# Redesigning a minibinder against a nuclear transport factor 2 family protein

The starting design was an 80-residue minibinder that laid its strands and C-terminal tail against a nuclear transport factor 2 family protein from Pseudomonadota. All structures and binding outcomes here were computed, not measured, and should be read as predictions.

Target: MTDLQQMQAQLQRLTDLEAIRTLRYRYAYLANVVDGQLGDAEAFASLFCVDGVLDFGMGQARGREEIASMLRAAAVDWQCAMHYMLNPVIDLQGDEAEGQVSGLFAFTTQARPQPVWFSNLYEDQYVRTDGDWQFRMVRVRTTFVDPAVVEAYTALWGNPGDPG

Starting binder: MKIVKITINDEDFTVEIDDDTIVIYNDDGDVIHTQPNEDDKDVKLVMMPNKYGDVSPVLIDISGDDDDEGDYKYKPLPII

Backbone model:
Amino acid sequence: MTDLQQMQAQLQRLTDLEAIRTLRYRYAYLANVVDGQLGDAEAFASLFCVDGVLDFGMGQARGREEIASMLRAAAVDWQCAMHYMLNPVIDLQGDEAEGQVSGLFAFTTQARPQPVWFSNLYEDQYVRTDGDWQFRMVRVRTTFVDPAVVEAYTALWGNPGDPG
Amino acid sequence: MKIVKITINDEDFTVEIDDDTIVIYNDDGDVIHTQPNEDDKDVKLVMMPNKYGDVSPVLIDISGDDDDEGDYKYKPLPII
């Protein structure tokens, strides 16, 4: 491999890593709710491959339509919801990559303005197709959750619009 | 003691809720999780393991009319 070819490969690697990190942060950004307004759920779903999977262990959404619908359903009662993606570790191999990311998530509702916090781990699979990186799979595991989550969700079970 | 039957993603679980303890069994009858029951509230937060080793929060409502075992409301929380 020539010196120019080695430099081009290293630049491509850095460019790919930056694109993957940007994709992971866009995941958080597009899942946020500010002033009761969820962003573009179709844009969120477009971060995934057409047959991509968002899996939170006890349920999953397969494909962009289900992913967008799941985000809308989850966000129905959020007044504010913030996702923070922390400490990404990405293993890039050609047109594929795996990621491990720590996450913090908090939400409020209109009736309960005190935030409720979740600590999560993300296990990501990424693929580059036609020059674009997308999630093939995101698996979310919860490590701990604020016990106040019980109070936050109890009132929602009796109300119209309960996502369950 | 209350006994709650849960089916999520085609997996069956049995959740036993006593005054002090919540115990989860898989469909083979094995204990797969135990956690304390630290209050007398009717909605319980359960950290449900699945067959892939993932853990997810599930809310179980044991309030109101107790039917025969397994008829309580439950809701897995979709964590994004």
């Amino acid at each position: 491999m020539t010196d120019l070819q080695q430099m081009q490969a290293q630049l491509q690697r850095l460019t790919d890593l930056e694109a993957i990190r940007t994709l992971r942060y866009r995941y958080a950004y597009l899942a946020n709710v500010v002033d009761g307004q969820l962003g573009d759920a179709e844009a969120f779903a477009s971060l995934f491959c057409v047959d991509g999977v968002l899996d939170f262990g006890m349920g999953q959404a397969r494909g962009r339509e289900e992913i967008a619908s799941m985000l809308r359903a989850a966000a129905v009662d959020w007044q504010c919801a913030m996702h923070y993606m922390l400490n990404p570790v990405i293993d890039l191999q050609g047109d594929e990559a795996e990621g491990q990311v720590s996450g913090l998530f908090a939400f409020t509702t209109q009736a309960r303005p005190q935030p409720v916090w979740f600590s999560n781990l993300y296990e990501d699979q990424y693929v580059r197709t036609d020059g674009d990186w997308q999630f093939r799979m995101v698996r979310v595991r919860t490590t701990f959750v604020d016990p106040a989550v019980v109070e936050a969700y109890t009132a929602l079970w009796g109300n119209p619009g309960d996502p369950g | 003691m209350k006994i709650v039957k849960i089916t999520i993603n085609d997996e069956d679980f049995t959740v036993e809720i006593d005054d002090d303890t919540i115990v989860i069994y898989n469909d083979d009858g094995d204990v797969i999780h135990t956690q304390p029951n630290e209050d007398d509230k009717d909605v319980k937060l359960v950290m449900m393991p699945n067959k892939y080793g993932d853990v997810s929060p599930v809310l179980i409502d044991i309030s109101g009319d107790d039917d025969d075992e397994g008829d309580y409301k439950y809701k897995p929380l979709p964590i994004i």

Binder residues I8, F13, M48 and S56 gathered around target M58, in a loop. Binder V43, L45, L59, D61 and K75 lay along the target's V149–W157 helix, and binder D54 formed a salt bridge with target R139. The binder's tail, L77 to I80, reached a largely hydrophobic site that included target Y27, F44, F56, M70 and F118.

## K41N

Binder K41, in a loop, only grazed target E151. The binder with K41N was a predicted hit comparable to the running best, so the starting design stayed. The asparagine merely brushed target V150, suggesting that this peripheral position contributed little.

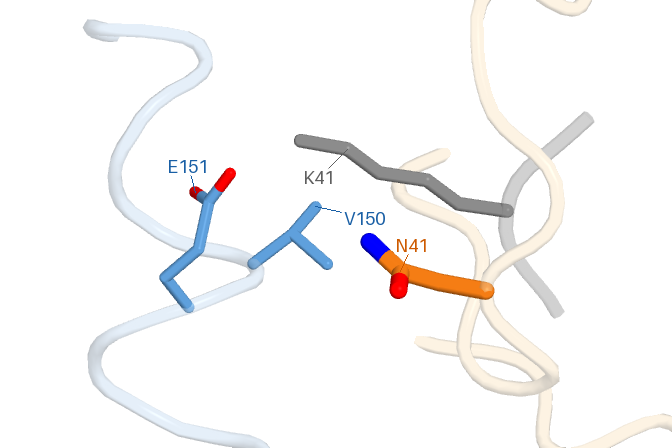
K41N beside target V150 and E151, with the old side chain gray, the new one orange and target residues blue. These views use one predicted model apiece and draw its polar contacts as dashes; the discussion ignores those that don't recur across predictions.

## T21E/K51D/L59E

Binder T21 and K51 had no steady target contact, whereas L59 rested on target V150, Y153 and W157. With these replacements, the models suggested, the binder might well bind less avidly, and they were dropped. No reliable pose emerged. A carboxylate on a hydrophobic helix face is a plausible cause, though L59E was not tested alone.

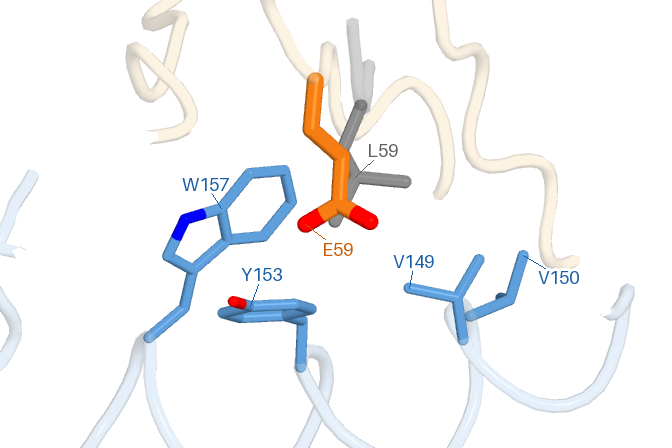
L59E laid onto the earlier design's pose, near target V149, V150, Y153 and W157.

## P78I

In the binder's tail, P78 touched target F56 and A74. Swapping in P78I left a stronger predicted binder, which became the running best. Isoleucine kept both partners and added target M70, probably filling the hydrophobic space more fully. Elsewhere, binder P57, V58 and K73 gained contacts with target V145, M58 and W157, respectively.

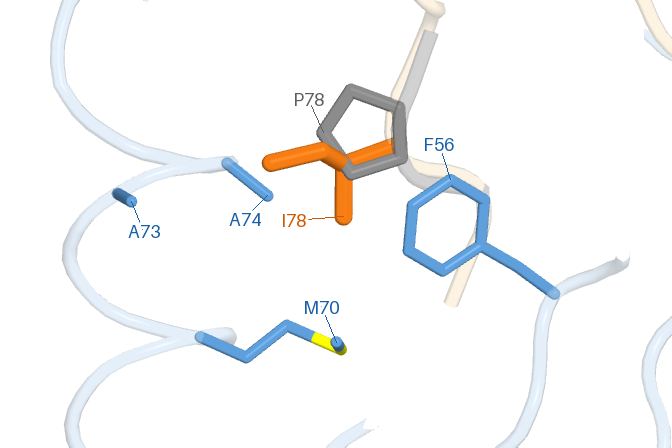
P78I among target F56, M70, A73 and A74.

## I8V/S56W/I60L

Binder I8 and S56 both leaned on target M58, and binder I60 skimmed target W157. With the running best as the baseline, this set lowered predicted affinity and was discarded. The tryptophan hydrogen-bonded to the backbone of target G57, but binder M48 lost target M58 and binder Y52 lost target D55. The bulky ring may have displaced its neighbors.

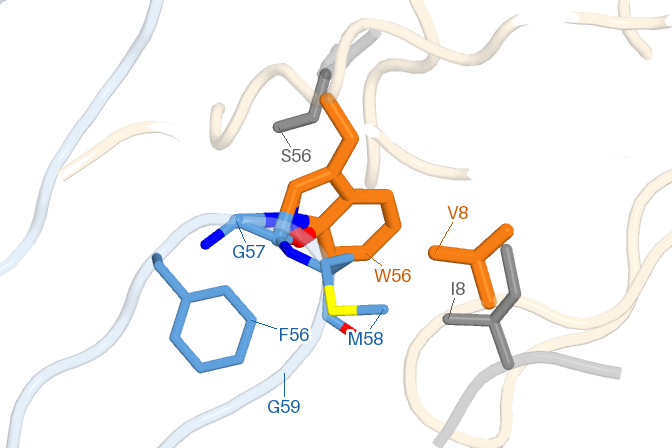
S56W and I8V beside the target's F56–G59 loop.

## P57L/I60V/D61N

Binder P57 contacted target T142 and V145, while binder D61 and, faintly, I60 touched target W157. Introducing these replacements roughly preserved computed affinity, and the running best stood. The leucine exchanged target T142 for F118, and the asparagine stayed on target W157. Gains and losses elsewhere may have balanced out.

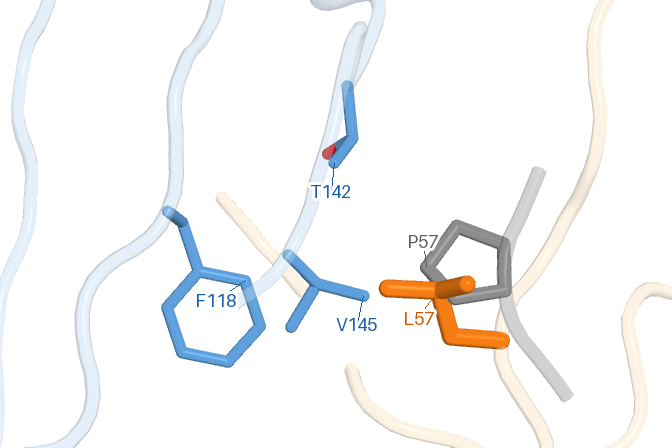
P57L near target F118, T142 and V145.

## N9D/Y52D/D61N/I79P

Binder N9 hydrogen-bonded to the backbone of target M58. Binder Y52 engaged target D55 and R139, D61 met target W157, and I79 touched target F118 and V140. After the replacements, predicted affinity was about the same, and none was kept. Binder D52 formed a salt bridge with target R139, perhaps offsetting its lost hydrogen bond to target D55. The proline retained only target V140.

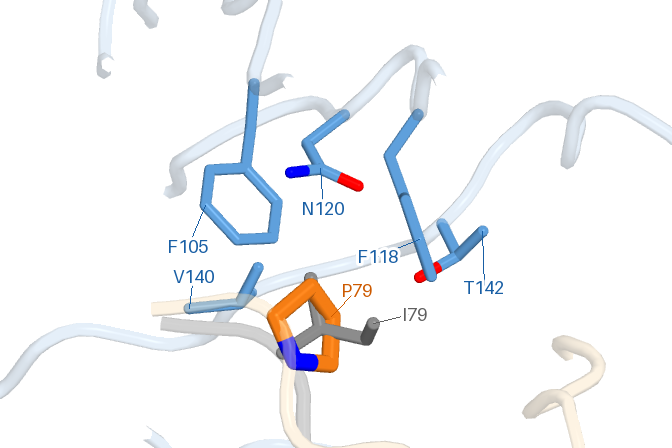
I79P near target F105, F118, N120 and V140.

## M48Y/S63F/I78M/I79W

Binder M48 touched target M58, and binder S63 had no steady partner. In the tail, I78 lay against target F56, M70 and A74, and I79 against target F118 and V140. This design was a weaker predicted hit than the running best and was set aside. The tyrosine lost target M58, and the methionine traded target M70 for A73. The tryptophan spread across target F105, F118, T142 and V145, but binder L77 lost target F118, possibly through crowding.

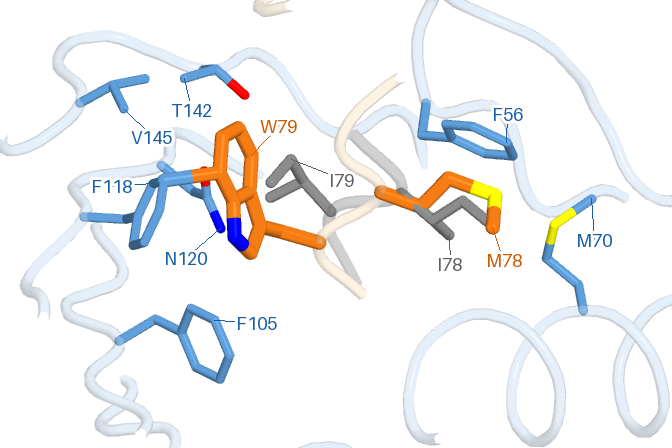
I79W and I78M among target F56, M70, F105, F118 and V145.

## K41E/L59M/I80F

In the running best, K41 formed a salt bridge with target E151, L59 touched target Y153 and W157, and I80 nestled among target Y27, F44, M70 and A74. With these replacements, the binder was expected to bind less avidly, so they were not kept. The salt bridge vanished, while the methionine retained leucine's partners. Binder F80 shifted its backbone hydrogen bond from target Y122 to Y27, and the rest of the tail lost contacts, suggesting an awkward fit for the ring.

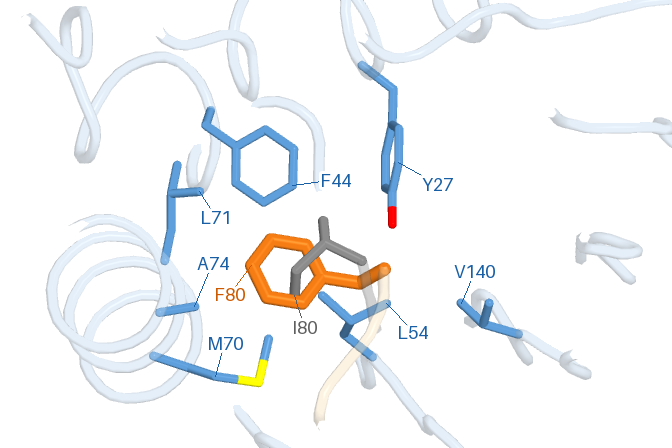
I80F among target Y27, F44, L54, M70, L71 and A74.

## Y52R/L59K/Y74N

Binder Y52 hydrogen-bonded to target D55, L59 rested on target Y153 and W157, and Y74 grazed target W157. Swapping in these replacements left a far weaker predicted binder, which was discarded. The arginine paired with target D55, but binder D54 lost its salt bridges to target R139 and R141, and binder K59 and N74 made no steady contact. Positive charge may have disturbed both the arginine patch and the hydrophobic helix face.

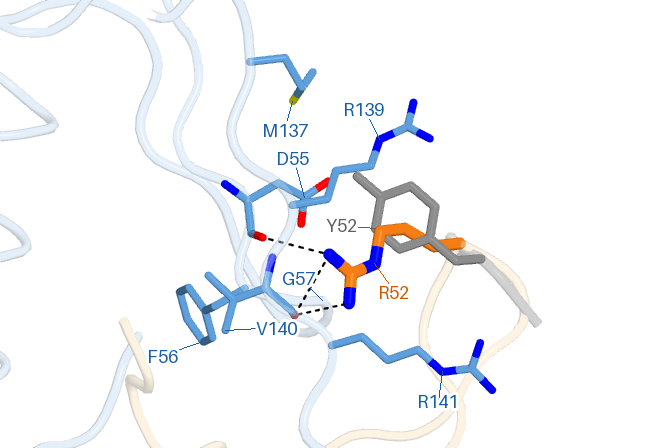
Y52R near target D55, G57, R139, V140 and R141.

## I8F/S56N/I79S/I80S

Binder I8 and S56 flanked target M58, while binder I79 and I80 occupied the hydrophobic tail site. Against the running best, this set lowered modeled affinity and was dropped. Both residues on target M58 stayed in contact. Binder S79 hydrogen-bonded to target N120, and S80 to target Y27, H83 and Y122, but these bonds probably could not repay the lost nonpolar burial.

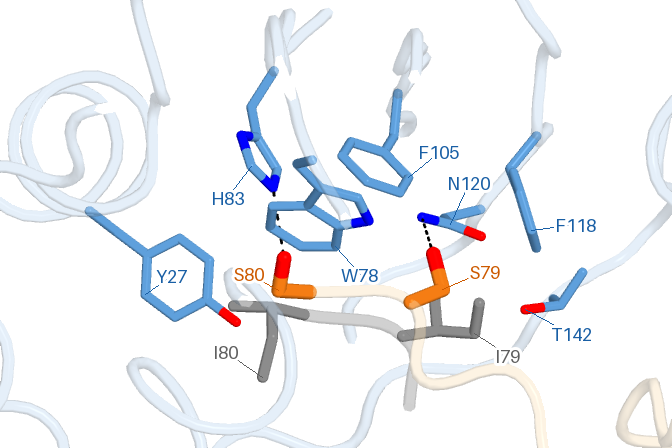
I80S and I79S near target Y27, H83, F118 and N120.

## N50D/P76V/I79P

Binder N50 touched target G57, P76 touched target M58, and I79 met target F118 and V140. Introducing these replacements raised predicted affinity, giving a new running best. The aspartate added target M58, and the valine moved to target F56. The proline contacted target F105, F118 and N120, its backbone hydrogen-bonding to target H83. I79P had sat differently in an earlier, neutral design, so the gain may have depended on its companions, perhaps through freeing the backbone at position 76.

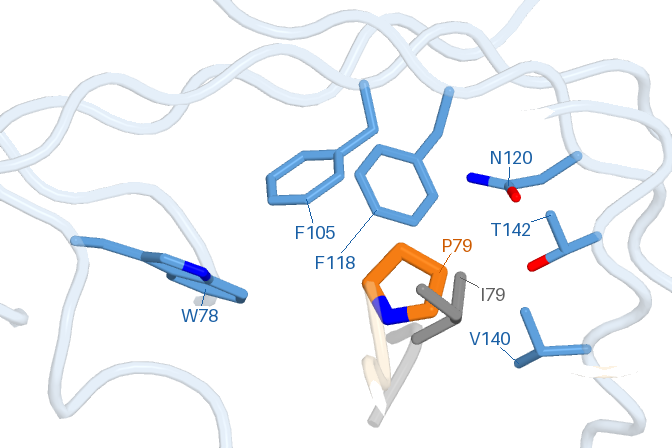
I79P among target W78, F105, F118, N120 and V140.

## M47I/D54N/L77V/P79V

Binder M47 touched target V145, D54 paired with target R139 and R141, L77 lay on target F118 and Y153, and P79 hydrogen-bonded to target H83. After the replacements, computed affinity was far lower, and the running best stayed. Binder I47 and V77 kept their partners, but V79 lost target H83 and N120. Binder N54 hydrogen-bonded to target R141 in place of the salt bridges, making the missing charge a likely contributor.

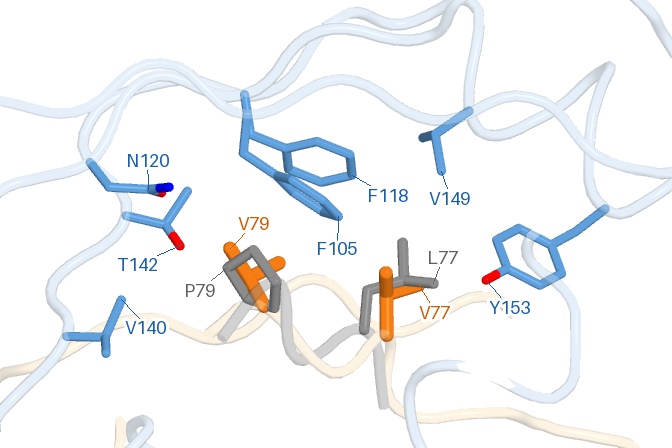
P79V and L77V near target F105, F118, N120 and Y153.

## N9D

Binder N9 now rested against target G59. The binder with N9D was predicted to be a comparable hit and did not displace the running best. Aspartate kept that contact and hydrogen-bonded to the backbone of target Q60, a bond perhaps worth little in competition with water.

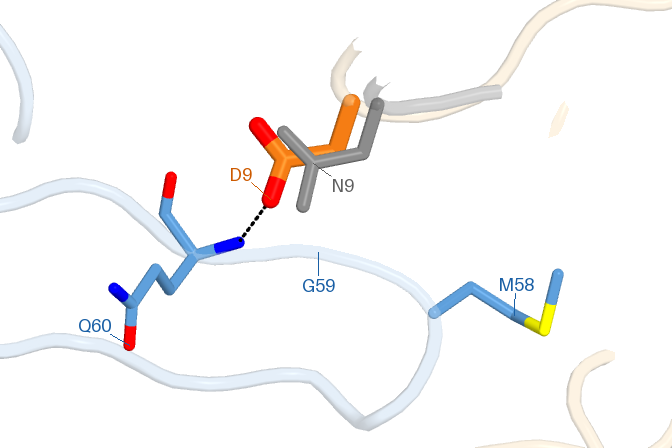
N9D beside target M58, G59 and Q60.

## D50I/D54P/L77Y/I80V

Binder D50 lay on target G57 and M58, D54 paired with the target arginines, L77 met target F118 and Y153, and I80 filled the tail site. With these replacements, the binder was predicted to bind far less avidly, and they were rejected. Binder I50 and Y77 retained their partners, but P54 could form no salt bridge, and the shorter V80 lost target A74 and W78. Lost charge pairing and poorer filling could both have contributed.

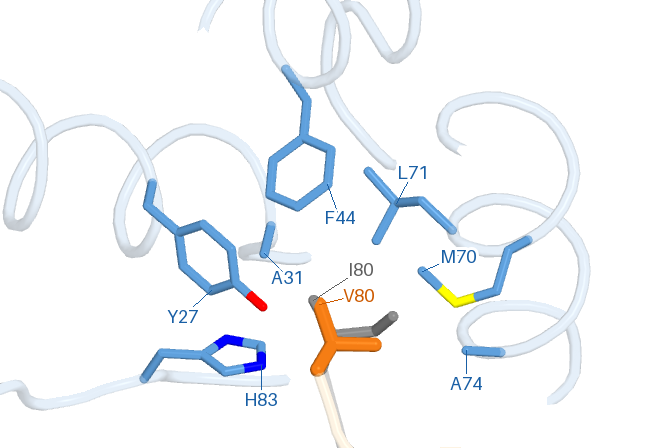
I80V among target Y27, F44, M70, L71 and A74.

## N9D/M48F/V55F/P79I

Binder N9 touched target G59, M48 touched target M58, V55 grazed target T142, and P79 engaged target H83, F105, F118 and N120. Swapping in this set left a stronger predicted binder, the new running best. The first three positions kept their partners, while the restored I79 held only target F105 and F118. Binder I78 gained target M70 and A73, and I80 gained target L54. A better-seated tail may have helped, but the contacts single out no replacement.

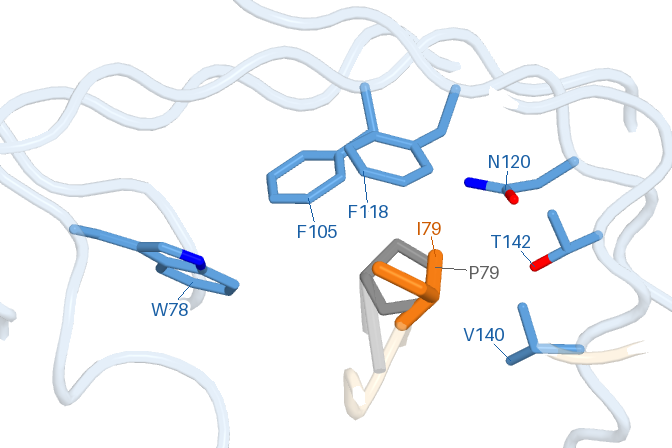
P79I near target W78, F105, F118 and N120.

## F48M/Y52L/L59V/D61S

Binder F48 leaned on target M58, Y52 hydrogen-bonded to target D55, L59 spanned target V149, V150, Y153 and W157, and D61 met target W157. Relative to the running best, these replacements lowered predicted affinity and were dropped. The methionine scarcely reached target M58, the leucine retained only target R139, and the valine lost target V150. The serine stayed on target W157. Several small losses probably added up.

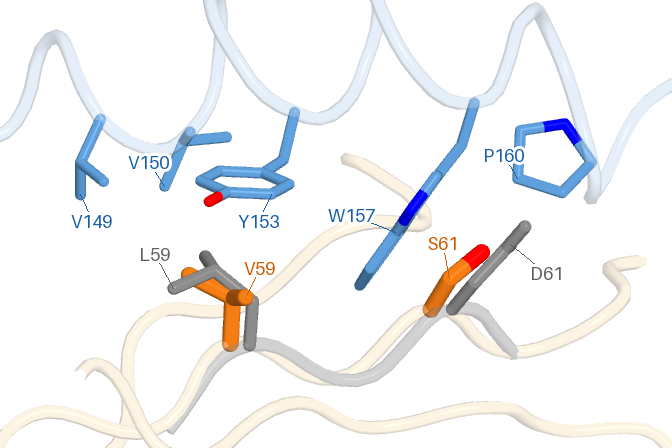
L59V and D61S beside target V149, V150, Y153 and W157.

## P49I/D61M/K75I/L77I

Binder P49 brushed target M58, D61 touched target W157, and L77 met target F118 and Y153. Binder K75 lay across target Y153 and W157 and formed a salt bridge with target D77. After the replacements, predicted affinity was far lower, and the running best stood. The complex could not be placed reliably, so contacts could not explain the result.

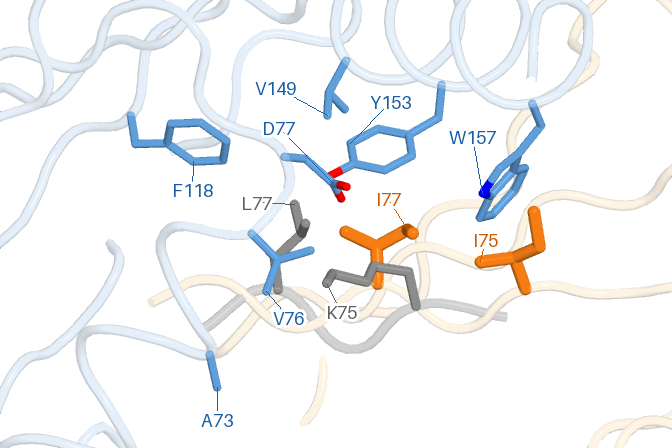
K75I and L77I laid onto the earlier design's pose, near target D77, F118, Y153 and W157.

## N9D/M48F/N50D/V55F/P76V/P78I

The overall best design carried these replacements, with position 79 back at isoleucine. It had a confidently modeled interface and was predicted to bind far better than the start.

Final binder: MKIVKITIDDEDFTVEIDDDTIVIYNDDGDVIHTQPNEDDKDVKLVMFPDKYGDFSPVLIDISGDDDDEGDYKYKVLIII

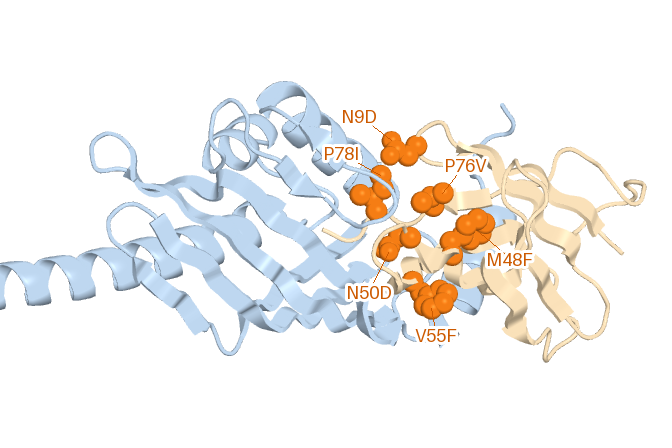
The final complex, with the target pale blue, the binder pale orange and side chains that differ from the start as orange spheres.

## What this target wants from a binder

The predictions favored a hydrophobic tail: binder L77 on target F118 and Y153, I78 on target F56, M70 and A74, isoleucine or proline at 79 near target F118, and I80 against target M70 and L71, its backbone bonded to target Y27 and Y122. Only P78I improved predicted binding on its own, so the other preferences are inferences from combined replacements.

Outside the tail, the models favored aspartate at binder 54 for target R139 and R141, leucine at binder 59 for the target's hydrophobic helix face, and a nonpolar residue such as phenylalanine at binder 48 for target M58. Binder positions 9, 41 and 61 tolerated some polar replacements.

The predictions disfavored designs that removed the charge at binder 54, charged or reshaped 59, enlarged 56 or replaced L77. They also disfavored designs with tryptophan, serine or valine at 79, or phenylalanine, serine or valine at 80. New hydrogen bonds appeared to be a poor exchange for well-fitted hydrophobic contacts or the salt bridges of binder D54.